Side chains at the interface between a minibinder and GreB

The surface this binder covers on the transcription elongation factor GreB, from Cytophagales, is built from several stretches of the target chain. A short helical segment presents an isoleucine and a methionine, with strands alongside, while a proline-rich loop and a helix bearing glutamates and leucines extend the site. The binder is a helical miniprotein of 73 residues.

Target sequence: MSRAFVKEDNAGEPPIIPQRPALPPGATNYITPQGLTQLKEELALLEAERAQTEANHEDEANRTRQLTILNAQLSALTQRLASARVIDPQTQPSDEVRFGATVELQTISGGKKNMKRLLTIVGVDEASIMENKIAFVAPLARAVIGAKVGQTVLLQMGKVAETVKVASVTYKR

Starting binder sequence: SAIGELRRMVRRLRRLYRQAAEESDRDRFQRIIEQIRRGERELVRRGEAVGPAGVRIVRDFRLEVLPIIHAAQ

All the structures and outcomes described here are predicted by a model, and none comes from an experiment.

At the start, binder Tyr17 on helix 1, Ile33, Ile36 and Arg37 on helix 2, and Ile69 on helix 3 gather around target Ile129, and binder Glu40 lies against target Met130. Helix 3 also runs past target Glu49, Pro18, Pro21 and Val124. Each round makes one or more substitutions in the parent sequence, meaning the best design so far, and is judged against it. Substitutions are always in the binder.

1. Ile36Glu on helix 2 is combined with Leu63Phe on helix 3, and predicted affinity is far lower. In the parent, Ile36 rests on target Ile129, and Leu63 on target Pro18 and Arg20. The model cannot place the variant reliably, so its contacts are unknown. A charge beside a hydrophobic side chain may be costly, as may a bulky ring against the loop, but the effects cannot be separated.

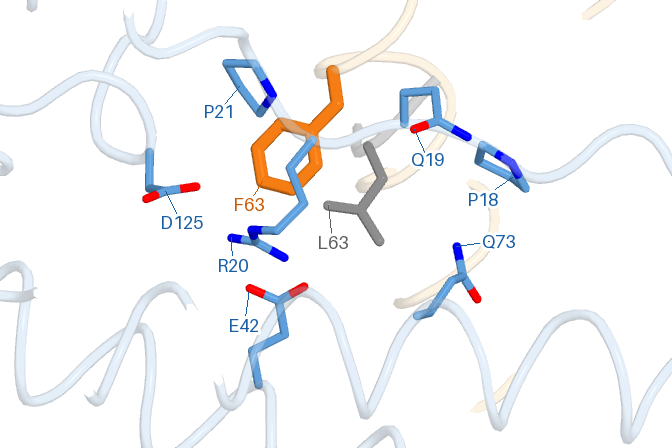
Leu63Phe, with the old side chain in gray, the new one in orange, and target residues including Pro18, Arg20 and Pro21 in blue. Only one of the repeated predictions is pictured each time, with dashes for its possible hydrogen bonds; the discussion ignores those that don't recur across predictions.

2. With Ile69Ser on helix 3 and Gln73Leu at the C-terminus, the design ranks worse. Serine keeps target Ala127 but no longer reaches target Ile129. Leucine gives up glutamine's hydrogen bonds to the backbone of target Lys133 and Ala135, stays on target Ile134 and adds target Ile129. Binder His70 also loses its hydrogen bond to target Val124. Thinner packing at position 69 is a plausible cause, though this round does not isolate it.

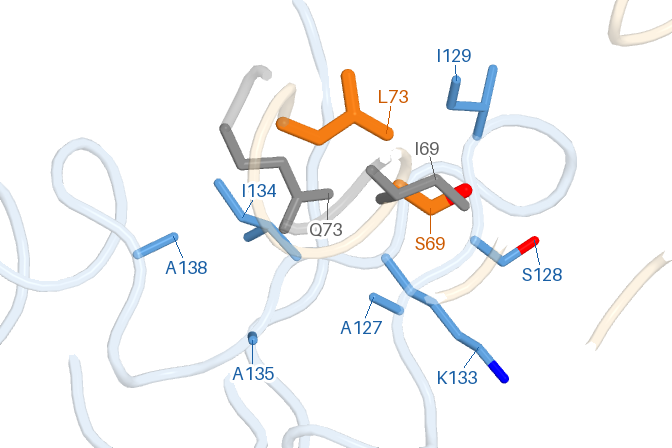
Ile69Ser and Gln73Leu beside target Ala127, Ile129, Lys133, Ile134 and Ala135.

3. Arg26Ala, on helix 2, leaves computed binding about the same. The arginine forms a hydrogen bond to the backbone of target Gly110, whereas alanine makes no lasting contact. That bond appears to be worth little, perhaps because it pins down a flexible side chain that water could satisfy equally well.

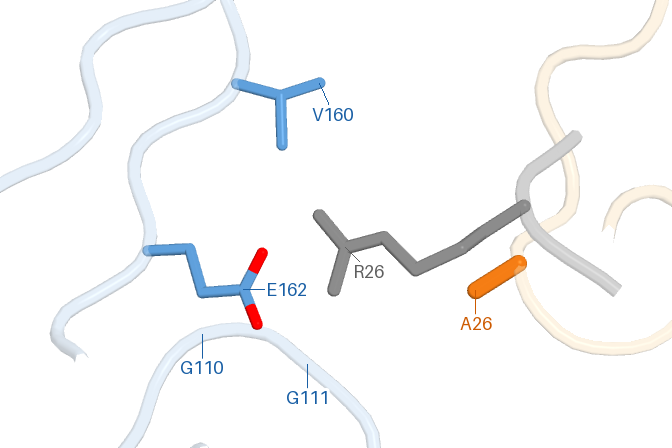
Arg26Ala near target Gly110, Gly111, Val160 and Glu162.

4. Leu66Tyr, on helix 3, makes the design much less likely to bind, by the model. Leucine sits among target Pro21, Asp125 and Ala127, and tyrosine loses the aspartate. A turn away, binder His70 loses its packing against target Pro21 and its hydrogen bond to the backbone of target Val124. The larger ring probably fits poorly here and disturbs its neighbour.

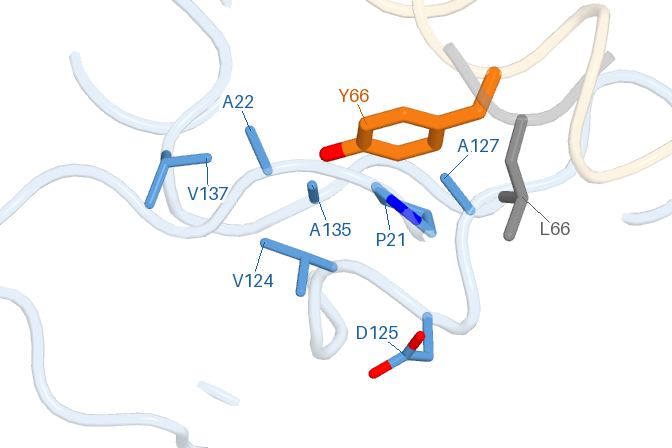
Leu66Tyr among target Pro21, Val124, Asp125 and Ala127.

5. After Glu40Leu on helix 2, computed binding goes down sharply. Either side chain lies against target Met130, for which leucine might seem the natural partner. The losses appear elsewhere: binder Arg37 stops packing against target Ile129, binder Arg62 loses its salt bridge to target Glu131, and binder Leu66 leaves target Asp125. Glutamate may therefore help to position the side chains around it.

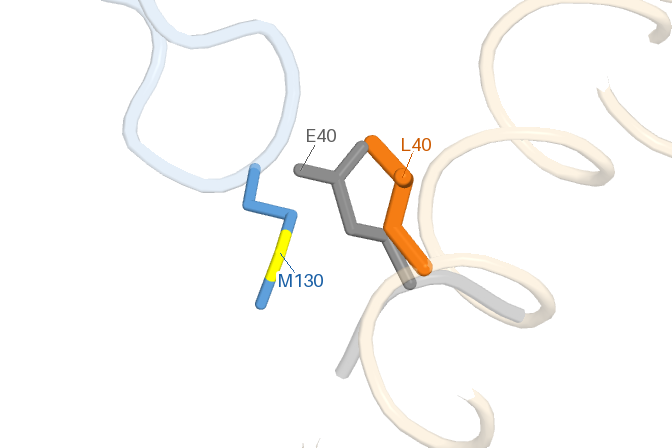
Glu40Leu next to target Met130.

6. The substitution Arg14Trp, on helix 1, ranks worse. Neither arginine nor tryptophan holds a steady contact with the target, so the contacts do not explain the result.

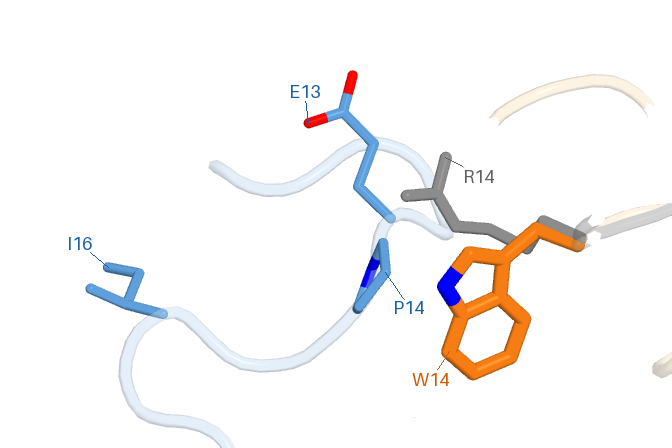
Arg14Trp with target Glu13, Pro14 and Ile16.

7. For Arg62Ile, on helix 3, predicted affinity is much lower. The parent's arginine forms a salt bridge with target Glu131, and the variant has no dependable binding arrangement. A short, branched, uncharged side chain cannot pair with glutamate, so the loss of that attraction is a reasonable explanation.

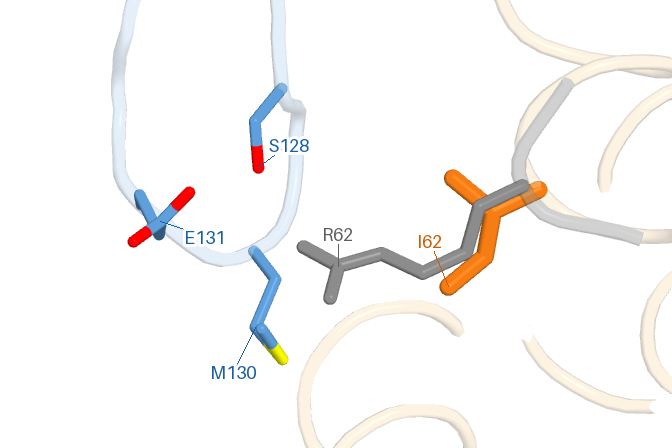
Arg62Ile, laid onto the parent's pose, near target Ser128, Met130 and Glu131.

8. Helix 2 receives Arg37Gln, and computed binding goes up. Like arginine, glutamine packs against target Ile129 and forms hydrogen bonds to its backbone and to target Asn132. The contacts alone do not account for the gain, although a shorter side chain may give up less freedom to do the same job. This variant becomes the parent sequence.

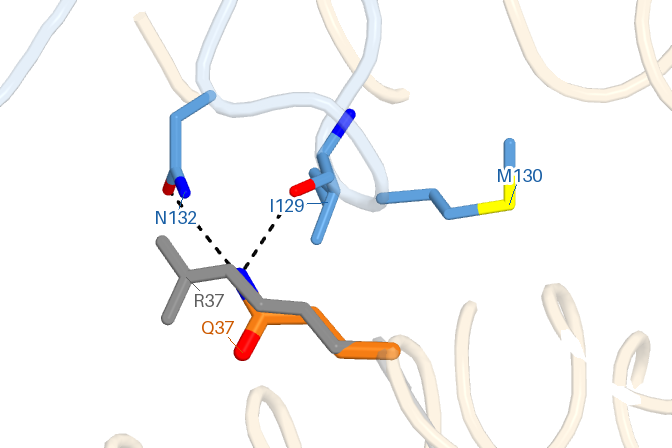
Arg37Gln beside target Ile129, Met130 and Asn132.

9. Tyr17Gln on helix 1 together with Arg41Asp on helix 2 ranks far worse. In the current parent, Tyr17 leans on target Ile129, while Arg41 lies along target Met130 and donates a hydrogen bond to its backbone. The variant's placement is too uncertain to read. Glutamine lacks the aromatic surface, and aspartate lacks arginine's reach and donor groups, so either could be responsible.

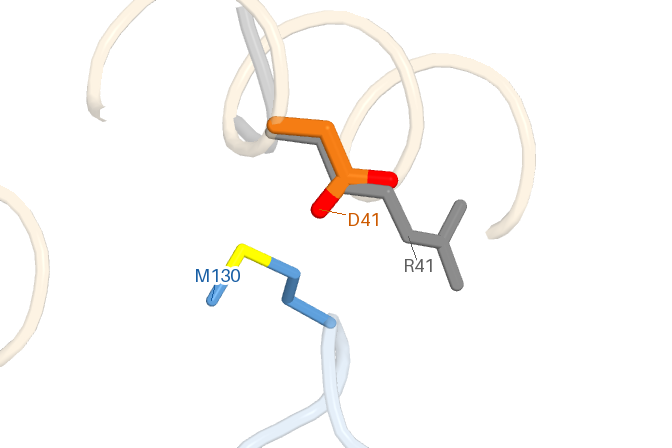
Arg41Asp, superimposed on the parent's pose, with target Met130.

10. Pairing Ile33Tyr on helix 2 with Ile69Lys on helix 3 gives a far lower predicted affinity. Both isoleucines help enclose target Ile129 in the parent, and the model finds no convincing complex for the variant. Extra bulk and a new charge may each disrupt this hydrophobic cluster, but their shares cannot be assigned from this round.

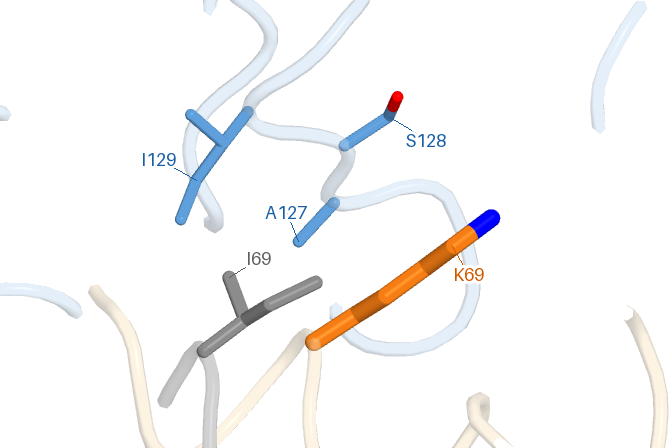
Ile69Lys with target Ala127, Ser128 and Ile129.

11. Arg59Lys, on helix 3, ranks about level with the parent sequence. Lysine rests against target Leu45, as arginine does in this parent. Elsewhere, binder Asp27 gains a salt bridge to target Lys112 and binder Ile69 meets target Ser128, without evident benefit. Either long, positive side chain seems to suit this glutamate-bearing target helix, and Arg59 stays.

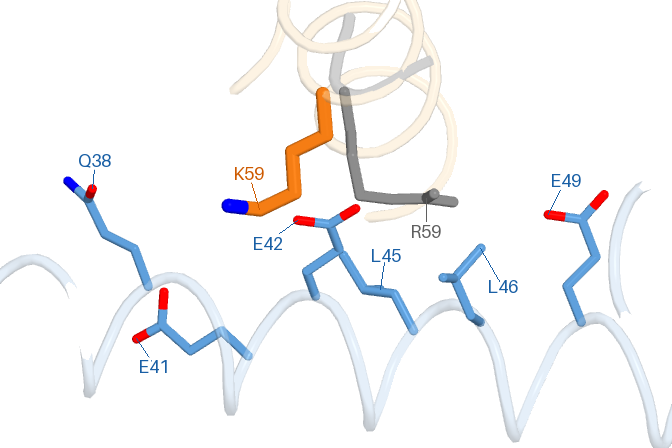
Arg59Lys facing target Glu42, Leu45, Leu46 and Glu49.

12. With Ala72Val, at the end of helix 3, the design is more likely to bind, by the model. Alanine has no persistent target contact, and valine just grazes target Ile129. Its extra methyl groups may extend the edge of the hydrophobic cluster, though so light a contact makes this tentative. Val72 joins Gln37 in the parent sequence.

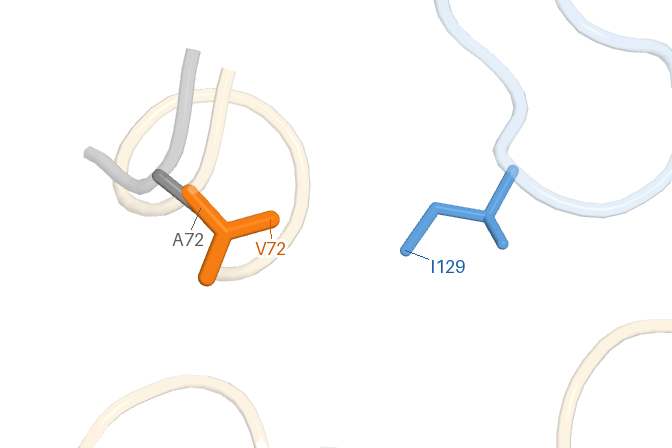
Ala72Val near target Ile129.

13. Ile69Lys is now made alone, and computed binding goes down steeply. Lysine still touches target Ala127 and Ile129, as isoleucine does. However, binder Val44 leaves target Met130, binder Arg62 loses its salt bridge to target Glu131, and binder Gln73 loses its hydrogen bond to target Ala135. A charge in this nonpolar setting probably unsettles the wider interface. This substitution could be enough to explain round 10, which leaves the effect of Ile33Tyr unknown.

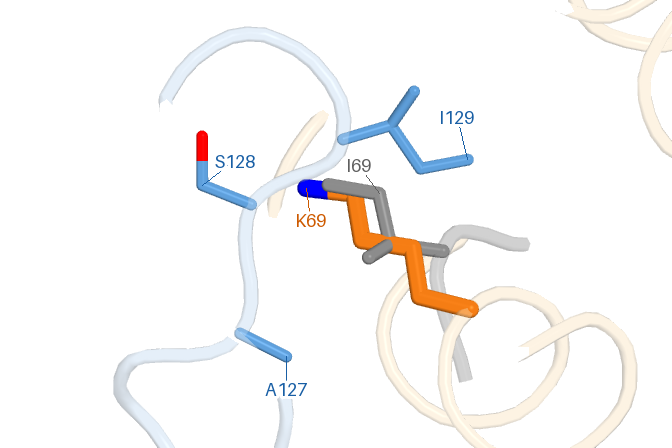
Ile69Lys beside target Ala127, Ser128 and Ile129.

14. On its own, Gln73Leu leaves predicted affinity essentially unchanged. Glutamine's hydrogen bonds to target Lys133 and Ala135 give way to packing against target Met157 and a backbone-to-backbone hydrogen bond with target Leu140, while contact with target Ile134 remains. Gains and losses, here and elsewhere, seem to cancel, and the parent keeps glutamine. The result points to Ile69Ser as the likelier cost in round 2, although the parent has changed since then.

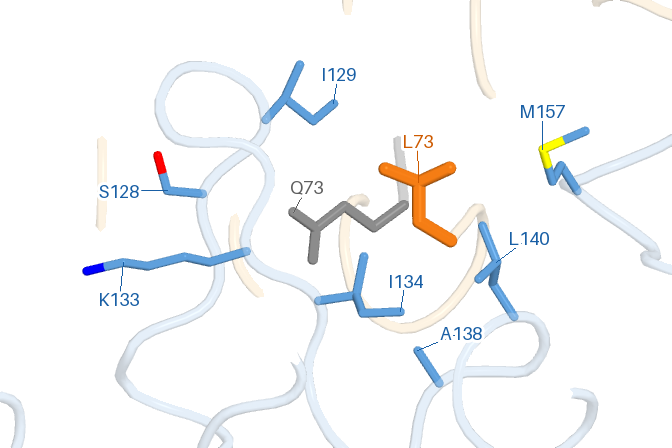
Gln73Leu among target Lys133, Ile134, Leu140 and Met157.

15. The His70Tyr variant, altered on helix 3, is about as likely to bind as the parent, by the model. Tyrosine preserves histidine's packing against target Pro21 and Val124 and the hydrogen bond to that valine's backbone, and it adds target Ala135. Either polar aromatic ring apparently serves, and the added contact brings no clear advantage. His70 is retained.

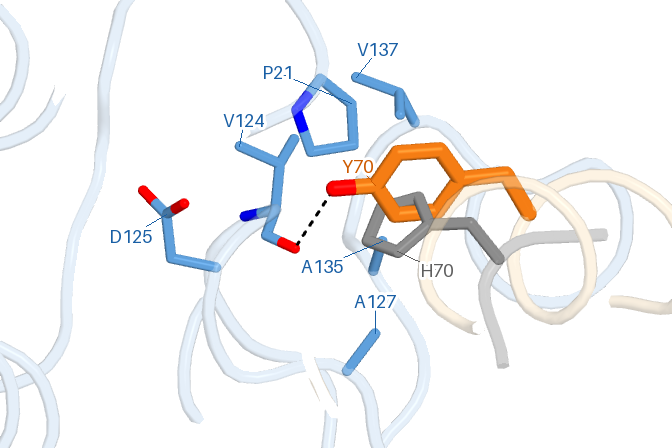
His70Tyr with target Pro21, Val124 and Ala135.

16. When Ala20Leu on helix 1 accompanies Gln73Leu, predicted affinity is higher. Ala20 has no stable target contact, whereas Leu20 brushes target Ile129. Leu73 makes the same exchange as in round 14 and now reaches target Ile129 as well. Because Gln73Leu alone is neutral in this same parent, the gain appears to need Leu20, acting by itself or with Leu73. A fuller hydrophobic enclosure of the target isoleucine is a plausible reason. Both substitutions are carried forward.

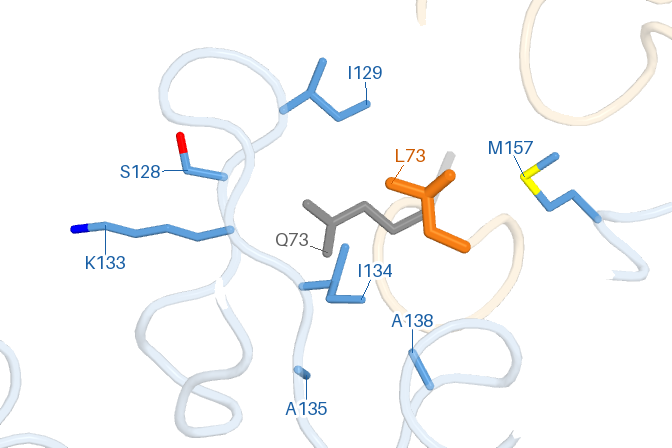
Gln73Leu beside target Ile129, Ile134 and Met157.

17. Val44Leu, on helix 2, ranks much the same as the parent sequence. Valine packs against target Met130, while the larger leucine only skims it. Binder Arg59 also loses target Leu46, and binder Leu63 loses target Gln19. The position seems to tolerate either aliphatic side chain, and valine stays.

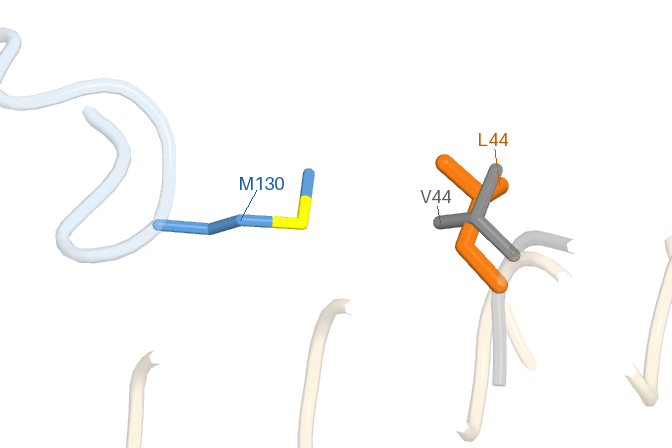
Val44Leu next to target Met130.

18. With Glu40Tyr on helix 2 and Leu73Asp at the C-terminus, computed binding goes down a long way. Tyrosine keeps glutamate's contact with target Met130. Aspartate holds on to target Ile134 but loses target Ile129, Met157 and Leu140, and binder Gln37 loses its hydrogen bond to target Asn132. A carboxylate probably suits the nonpolar surroundings of position 73 poorly, but replacing Glu40 is also costly in round 5, so neither substitution can take all the blame.

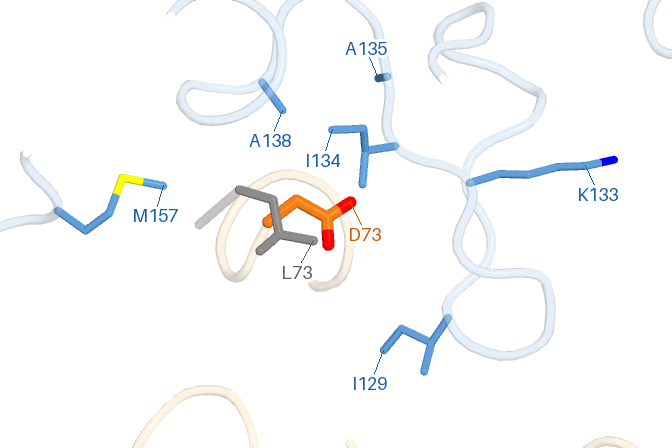
Leu73Asp among target Ile129, Ile134 and Met157.

The best design overall is that of round 16, which carries Ala20Leu, Arg37Gln, Ala72Val and Gln73Leu. It ranks far better than the start, and its interface is predicted with confidence.

Final binder sequence: SAIGELRRMVRRLRRLYRQLAEESDRDRFQRIIEQIQRGERELVRRGEAVGPAGVRIVRDFRLEVLPIIHAVL

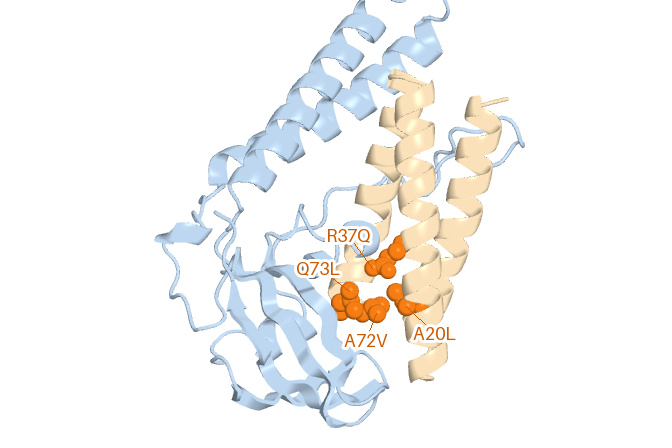
The whole final complex, with the target in pale blue, the binder in pale orange and the side chains that differ from the start as orange spheres.

What the predictions favor against this target is, above all, a hydrophobic enclosure for target Ile129. Binder Tyr17, Ile33, Ile36 and Ile69 form it, with Leu20, Val72 and Leu73 at its edge. The case for a nonpolar side chain is clearest at position 69, since positions 17, 33 and 36 are changed only in pairs. Beside this cluster, glutamine is preferred to arginine at position 37, where it forms hydrogen bonds with target Ile129 and Asn132. Near target Met130 and Glu131, the model favors keeping binder Glu40 and Arg62, even though the arginine's salt bridge is not a steady feature of the final complex. Against the target loops holding Pro21 and Val124, it favors leucine at binder position 66 and a hydrogen-bonding ring, histidine or tyrosine, at 70.

There is room for alanine at binder position 26, leucine at 44 and lysine at 59. The substitutions to avoid for predicted affinity are lysine at 69, tyrosine at 66, leucine at 40, isoleucine at 62 and, less severely, tryptophan at 14. Acidic side chains at 36, 41 and 73 are also suspect, although each appears only alongside another substitution.